# Mutating a minibinder against a stress responsive alpha-beta barrel protein

The target is a stress responsive alpha-beta barrel domain-containing protein from Bacillota.

Target sequence: MIKHIVAWNFKEEISQEENCNNAKKVKEELEGLKAKIKEIRTIEVIIEPLKSGSFDVVLVSEFDSVETLQAYQIHEEHLRVSSFVGSVLRNRKCIDYEI

Starting binder sequence: NEYSDLLRLMRRERRTANRRDRAVLSRLITLVELLQERAEEAERRRGQMGPEEQEEERYARRLRRRFLRRIARAFRRIVRTGSSDGALDEVNSA

Computed backbone of the complex, before any changes:
Amino acid sequence: MIKHIVAWNFKEEISQEENCNNAKKVKEELEGLKAKIKEIRTIEVIIEPLKSGSFDVVLVSEFDSVETLQAYQIHEEHLRVSSFVGSVLRNRKCIDYEI
Amino acid sequence: NEYSDLLRLMRRERRTANRRDRAVLSRLITLVELLQERAEEAERRRGQMGPEEQEEERYARRLRRRFLRRIARAFRRIVRTGSSDGALDEVNSA
């Protein structure tokens, strides 16, 4: 089983109110992929992480294998949502590990 | 085609890469292979698609080509700089 964790920061030029709304939409769109992409075992987006941490938005997801993770990454629905995420968030970091 | 041309170049570069860069190039190659497979499947089904499916496929094709261009850009940067650092984050926004 593969744990796929991604974290981002807000863009500096976007207002706090707009960042809050964008984070909610990122959560809705990414978590909504569960119903559209069969390869996703679990998916959760955290938009209010503790302020002591370095990141503003966090994705926590699980896949059966590296193969299902990669199928998710090229899935057209993921590509659509990923384009929106890139337009509103920055500084993507990713941790993938086997459980 | 554009998938095969890119794959040939990436595989050539992988043969001489260090261990870290080889692993990153292998991940990028797999993504291109999967994109190619999806594109070929869509082409095989083209004659069986109704108007709404054709519109959805045109959009999906644009998304796949955009993603392929991001991979190609990351690959060219690896060749130019000799480093695969950040390449997977560059091609993936989510």

The structures and binding outcomes here are all computed predictions, with no experimental measurements behind them.

## Round 1: D89W

Taken alone, the D89W variant may well bind far less tightly than the starting design. Asp89, on the binder's fourth helix, forms a salt bridge with the target's Arg92. Tryptophan lies against that arginine but cannot pair with its charge, which probably accounts for much of the loss. The starting sequence remains the working design.

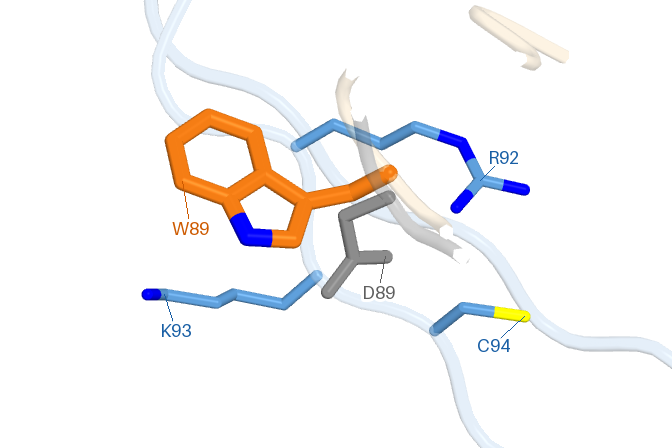
D89W beside target Arg92, Lys93 and Cys94, with the old side chain in gray, the new one in orange and target residues in blue. The close-ups each come from a single predicted structure, whose polar contacts are dashed; only those that persist from model to model count as bonds in the text.

## Round 2: L31I

The L31I variant's predicted affinity sinks far below that of the working design. Leu31, on the binder's second helix, rests against target Ile74, which isoleucine only grazes. Binder Arg27 also loses its salt bridge to target Asp96, and binder Thr30 its contact with target Gln70. Branching nearer the backbone may unseat this stretch of helix, and leucine stays.

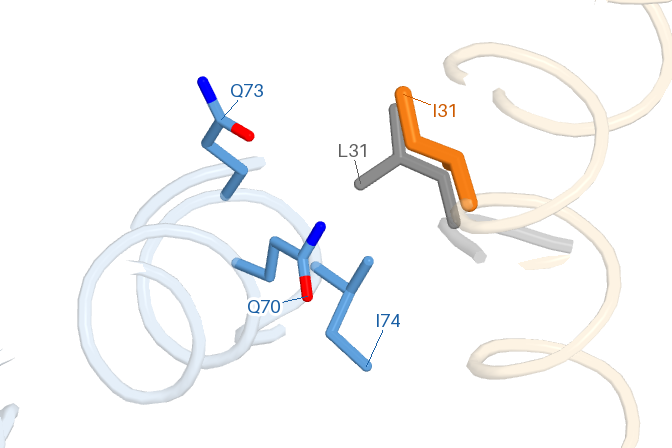
L31I with target Gln70, Gln73 and Ile74.

## Round 3: R64P

Where R64P is made, the binder's modelled affinity is roughly preserved. Arg64, on its third helix, gives up a salt bridge to target Glu76, while proline nestles against Glu76 and Leu79. Some nearby packing disappears too, and proline usually strains a helix, so the contacts do not readily explain the tolerance. The mutation is not carried forward.

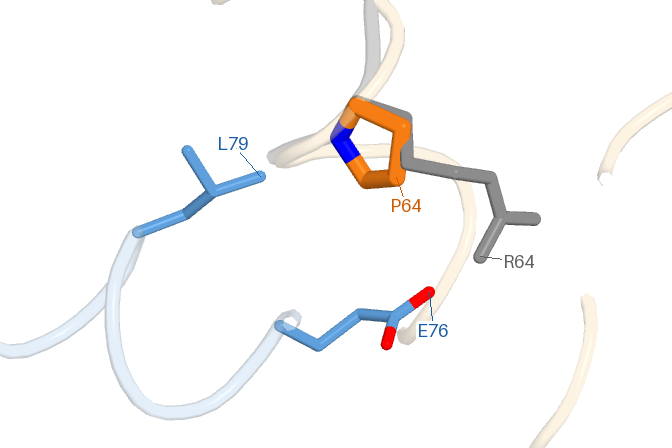
R64P next to target Glu76 and Leu79.

## Round 4: R38Y

With R38Y, binding is expected to be badly compromised. Arg38, on the binder's second helix, leans on target Ile74 and pairs with the charge of Glu76. Tyrosine keeps the Ile74 contact but loses the salt bridge, and binder Ala60 parts from Glu76 as well. The charge seems to matter here, and arginine is retained.

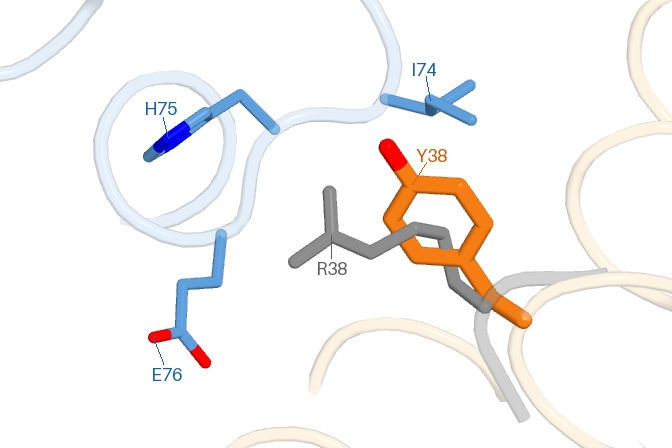
R38Y alongside target Ile74, His75 and Glu76.

## Round 5: R66I

Introduced into this binder, R66I is a major setback for predicted binding. Arg66 reaches from the third helix to hydrogen-bond with target Ser83. Isoleucine, shorter and nonpolar, makes no lasting contact with the target, so lost reach and polarity are plausible causes. The working design is unchanged.

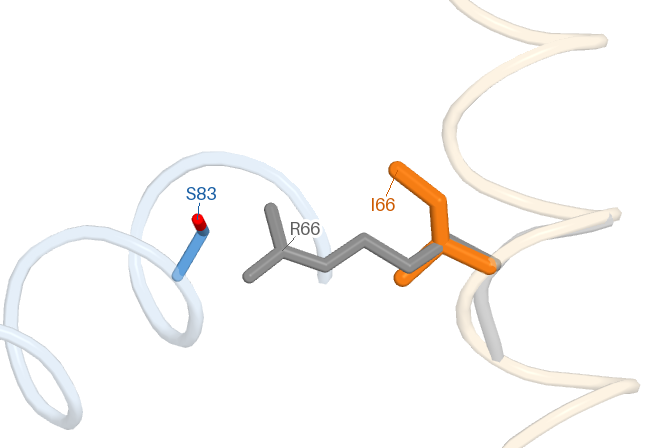
R66I and the target's Ser83.

## Round 6: L34Q

For L34Q, the direction of computed binding is steeply downward. Leu34, on the binder's second helix, sits against target Gln70 and Ile74. The variant cannot be placed reliably on the target, so its contacts are unknown, but a polar amide is probably a poor partner for Ile74. Leucine is kept.

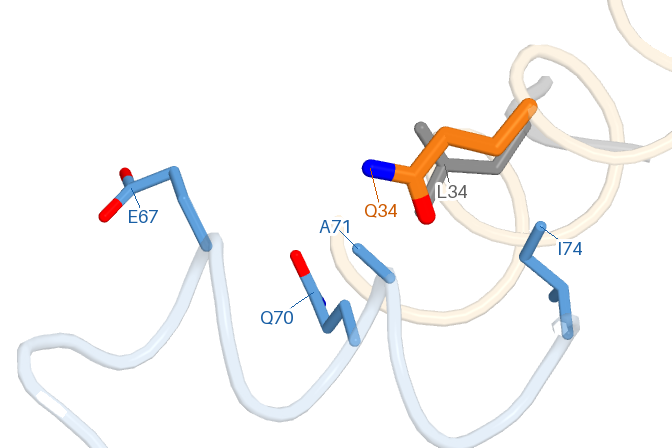
L34Q among target Glu67, Gln70, Ala71 and Ile74.

## Round 7: A94Y

On its own, A94Y is predicted to bind much less tightly than the working design. Ala94, the binder's last residue, tucks against target Ser82 and Val85 and hydrogen-bonds to Ser82 through its backbone. The tyrosine variant has no dependable bound arrangement, perhaps because the ring lacks room, and is dropped.

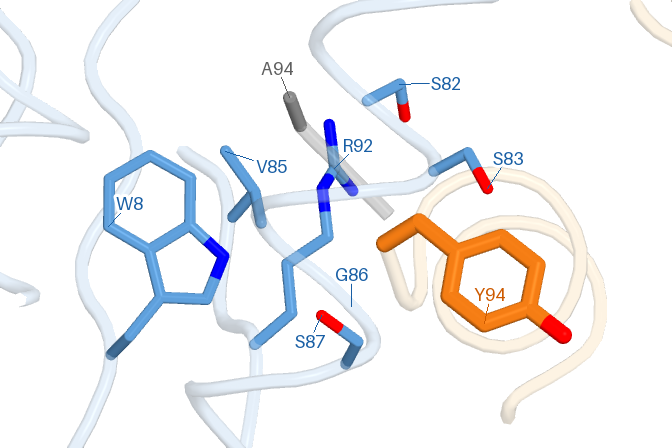
A94Y laid onto the earlier design's pose, with target residues including Trp8, Ser82 and Val85.

## Round 8: D89Y

The D89Y variant's computed affinity falls far below the working design's. Tyrosine removes the carboxylate that pairs with target Arg92, and the binder's placement becomes uncertain. Both aromatic replacements fare badly, which suggests a need for the negative charge, a limit on bulk, or both. Asp89 stays.

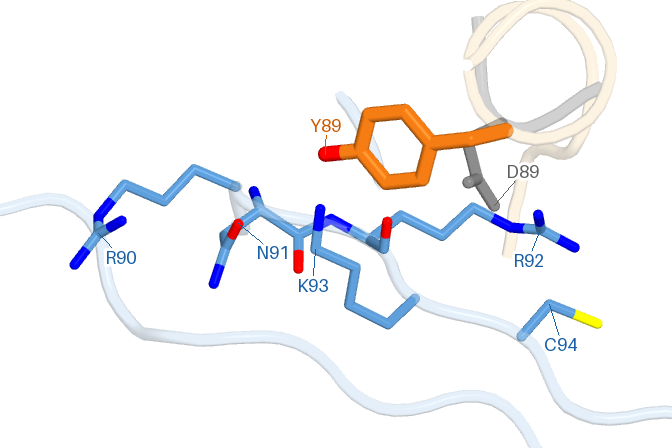
D89Y superimposed on the earlier design's pose, beside the target stretch from Arg90 to Cys94.

## Round 9: A94W

Where A94W is made, predicted affinity drops sharply. Alanine's methyl group fits beside target Ser82 and Val85, whereas tryptophan yields no trustworthy model of the complex. As with tyrosine, crowding at the binder's tip is a reasonable inference, and the mutation is set aside.

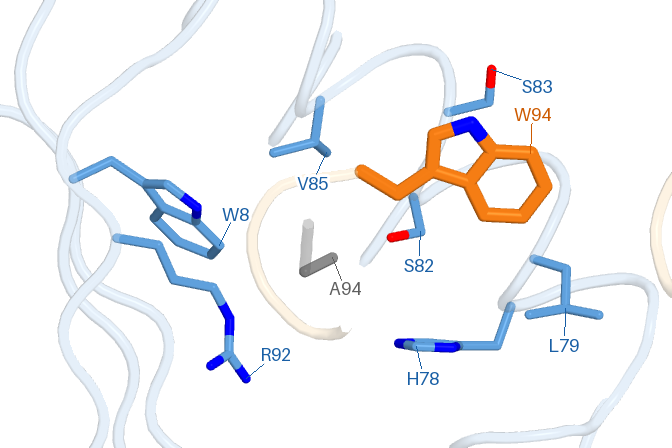
A94W laid onto the earlier design's pose, with target residues including Trp8, His78, Ser82 and Val85.

## Round 10: R27V

With R27V, binding is expected to suffer severely. Arg27, on the binder's second helix, makes a salt bridge to target Asp96, and valine has neither the length nor the charge to do so. That is the likely cause, although the variant's position is too uncertain to read new contacts from. Arginine remains.

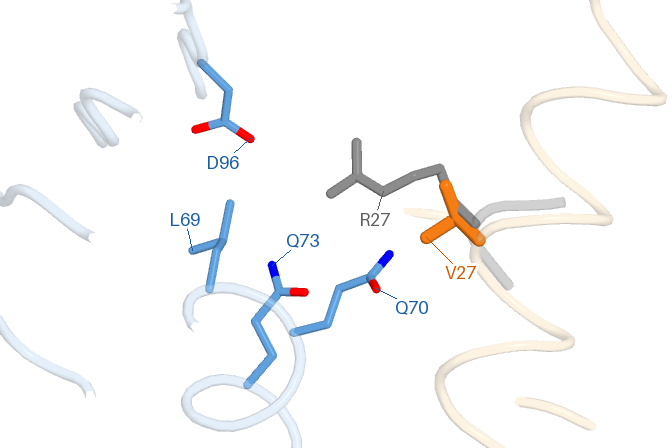
R27V with target Leu69, Gln70, Gln73 and Asp96.

## Round 11: A94Q

In this binder, A94Q is a large setback for modelled binding. The snug fit of alanine against target Ser82 and Val85 again gives way to an unresolved complex. Flexible, polar glutamine fares like the aromatic residues, pointing to size as the shared problem. Ala94 is kept.

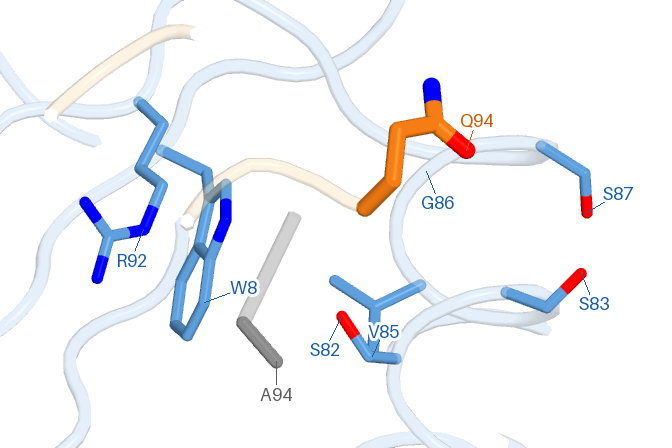
A94Q superimposed on the earlier design's pose, near target Trp8, Ser82, Val85 and Gly86.

## Round 12: F67W

For F67W, predicted binding heads far downward. Phe67, on the binder's third helix, covers the hydrophobic side chains of target Ile74 and Leu79. No reliable placement emerges with tryptophan, whose larger ring system may not fit that space. The starting sequence is still the working design.

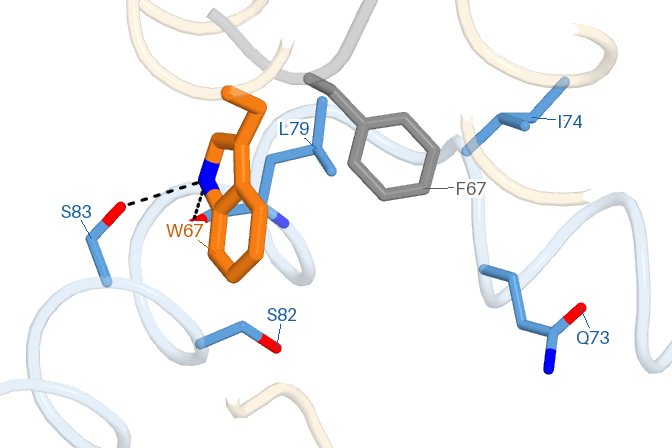
F67W amid target Gln73, Ile74, Leu79, Ser82 and Ser83.

## Round 13: L35M

Taken alone, the L35M variant may well bind more tightly than the working design, according to the prediction. At this position on the binder's second helix, leucine and methionine both touch target Ile74, but binder Leu31 now also meets target Gln70. An unbranched, flexible side chain may let the helix settle more comfortably. L35M joins the working design.

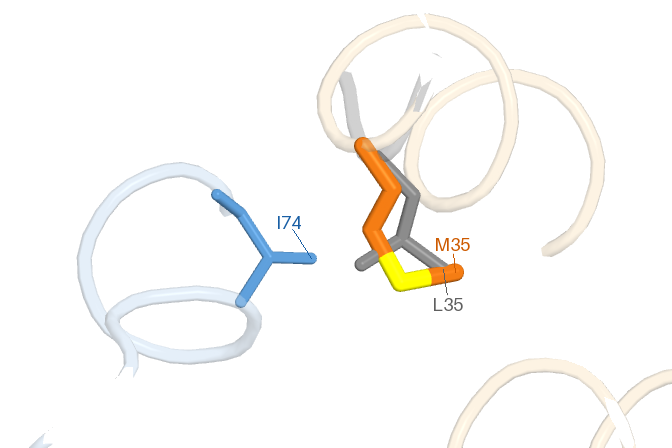
L35M beside the target's Ile74.

## Round 14: A39S

The A39S variant's predicted affinity rises above that of the working design. Neither alanine nor serine at this site on the binder's second helix keeps any sustained contact with the target, so the contacts leave the gain unexplained. A39S is carried forward with L35M.

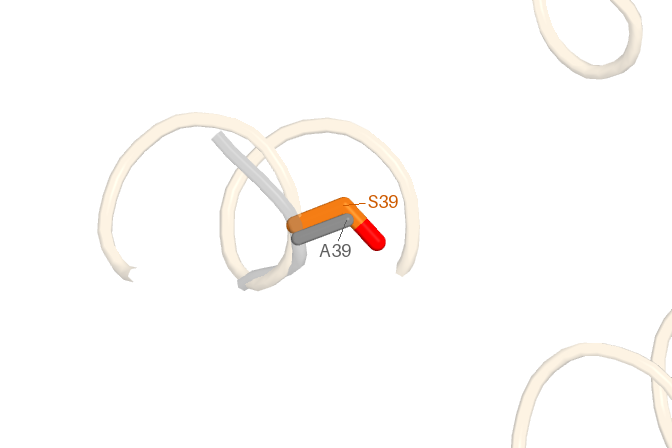
A39S on the binder, with no target residue close enough to be drawn.

## Round 15: N92D

Where N92D is made, modelled affinity climbs. Asn92, in the binder's terminal loop, already lies against the target's Arg92 and makes a backbone hydrogen bond to it. Aspartate preserves both, and adds a salt bridge to that arginine and hydrogen bonds to target Gln73 and Ser82. A charged group of almost the same shape appears to suit this polar site, outweighing the lost packing of binder Ser93 against Ser82. N92D enters the working design.

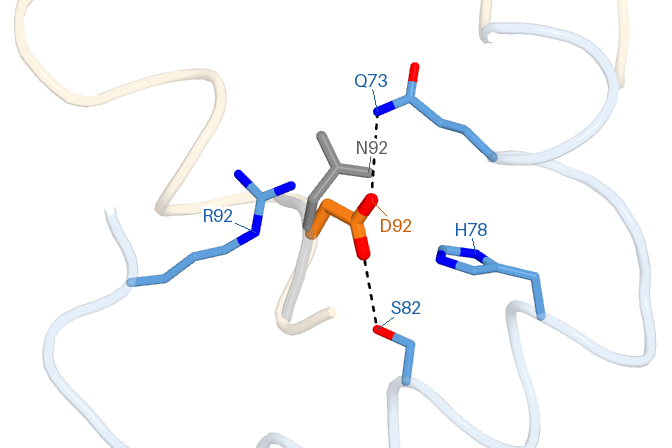
N92D with target Gln73, His78, Ser82 and Arg92.

## Round 16: F67S

With F67S, binding is expected to be compromised. Where the binder's phenylalanine spans target Ile74 and Leu79, serine merely brushes Leu79, and binder Asp92 loses its hydrogen bond to target Gln73. Together with the tryptophan result, this suggests a site suited to a hydrophobic group of about phenylalanine's size. Phe67 stays.

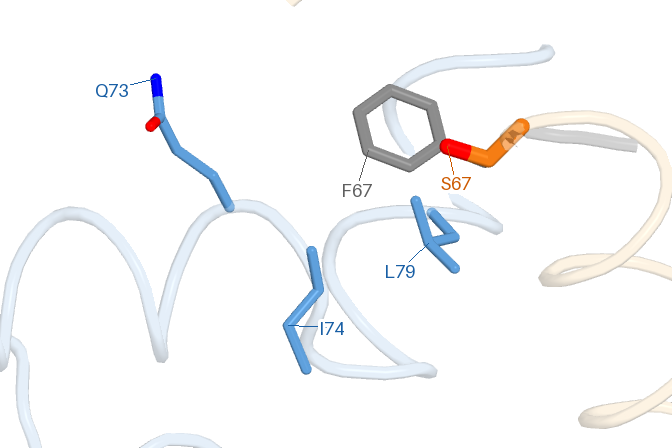
F67S next to target Gln73, Ile74 and Leu79.

## Round 17: D92L

Introduced into the working design, D92L is a setback for predicted binding. Leucine rests against target Gln73 and Arg92 and keeps the backbone hydrogen bond, but forfeits the salt bridge and side-chain hydrogen bonds. Binder Ser93 also trades its backbone bond to target Ser82 for simple packing. Nonpolar contact seems a poor substitute for this network, so Asp92 is retained.

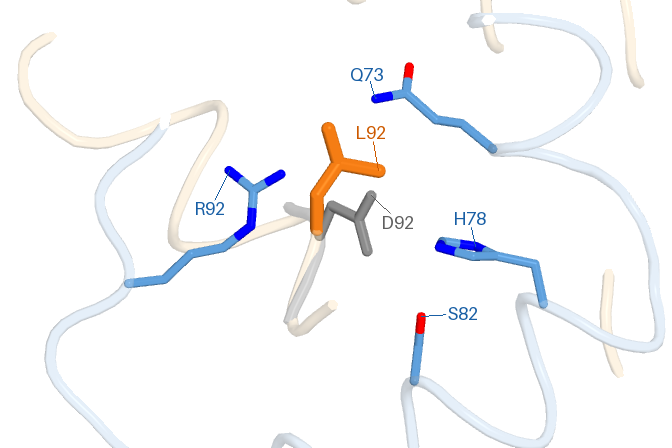
D92L among target Gln73, His78, Ser82 and Arg92.

## Round 18: L63I

For L63I, the computed trend in binding is sharply downward. Leu63, on the binder's third helix, contacts target Leu79 and Arg80, whereas isoleucine contacts Glu76 and Leu79. On the second helix, binder Thr30 and Leu31 lose target Gln70, and Leu31 also loses Ile74. The altered branching may shift how the whole binder sits, and the mutation is discarded.

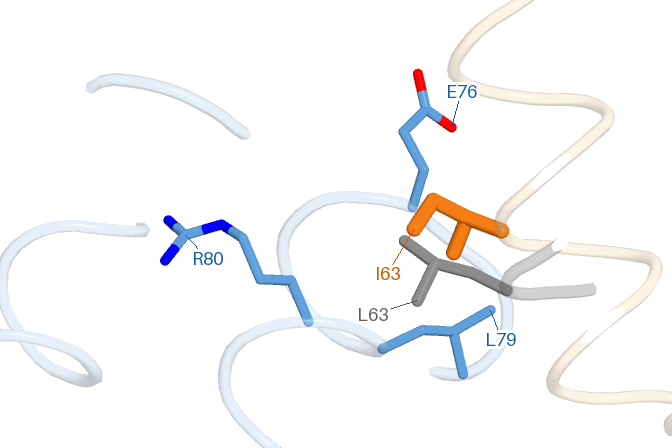
L63I alongside target Glu76, Leu79 and Arg80.

## Round 19: L63Q

By itself, L63Q is predicted to make the working design bind less tightly. Like isoleucine, glutamine exchanges target Arg80 for Glu76 while keeping Leu79. Binder Tyr59 gains contact with Glu76, but binder Arg38 loses its salt bridge there, and Asp92 its hydrogen bond to target Gln73. The penalty is milder than with isoleucine, perhaps because the second helix keeps its packing. Leu63 stays.

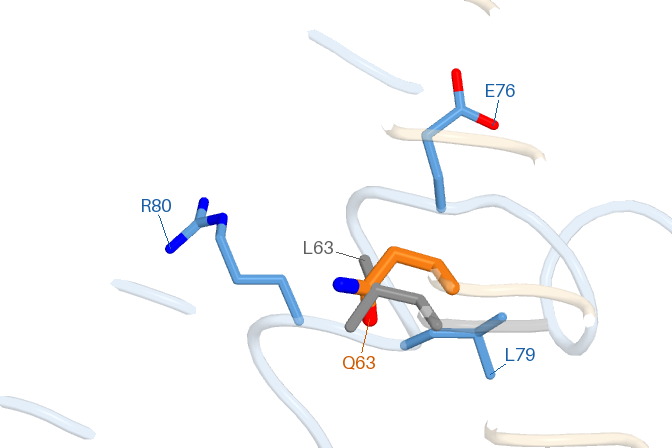
L63Q with target Glu76, Leu79 and Arg80.

## The final design

The best design overall carries L35M, A39S and N92D. It is predicted to bind far better than the starting design, and its interface is modelled with confidence.

Final sequence: NEYSDLLRLMRRERRTANRRDRAVLSRLITLVELMQERSEEAERRRGQMGPEEQEEERYARRLRRRFLRRIARAFRRIVRTGSSDGALDEVDSA

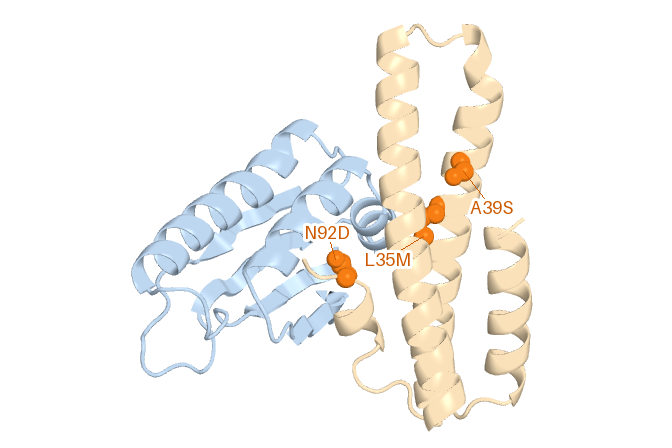
The whole final complex, with the target in pale blue, the binder in pale orange and the side chains that differ from the start as orange spheres.

## What this target wants from a binder

The predictions favor closely fitted hydrophobic side chains over target Ile74 and Leu79. Binder Leu31, Leu34 and Met35 gather around Ile74, Leu63 covers Leu79, and Phe67 spans both. Shape appears to matter as much as hydrophobicity: methionine is preferred to leucine at 35, yet isoleucine at 31 or 63 and tryptophan at 67 are strongly disfavored. The polar replacements tried at 34, 63 and 67 also weaken predicted binding.

Around that patch, the predictions favor complementary charges: binder Arg27 for target Asp96, binder Arg38 for target Glu76, and binder Asp89 and Asp92 for target Arg92. Hydrophobic or aromatic substitutes at these sites are best avoided, although not every salt bridge is needed, as R64P shows. Binder Arg66 is preferred to isoleucine and Ser39 to alanine, even though neither holds a steady contact in the final complex.

At the binder's tail, the backbone of residues 92 to 94 hydrogen-bonds to target Arg92, Trp8 and Ser82. Here the predictions favor aspartate at 92, whose side chain also reaches target Gln73 and Ser82, and a small alanine at 94, where every larger residue tried is heavily penalized.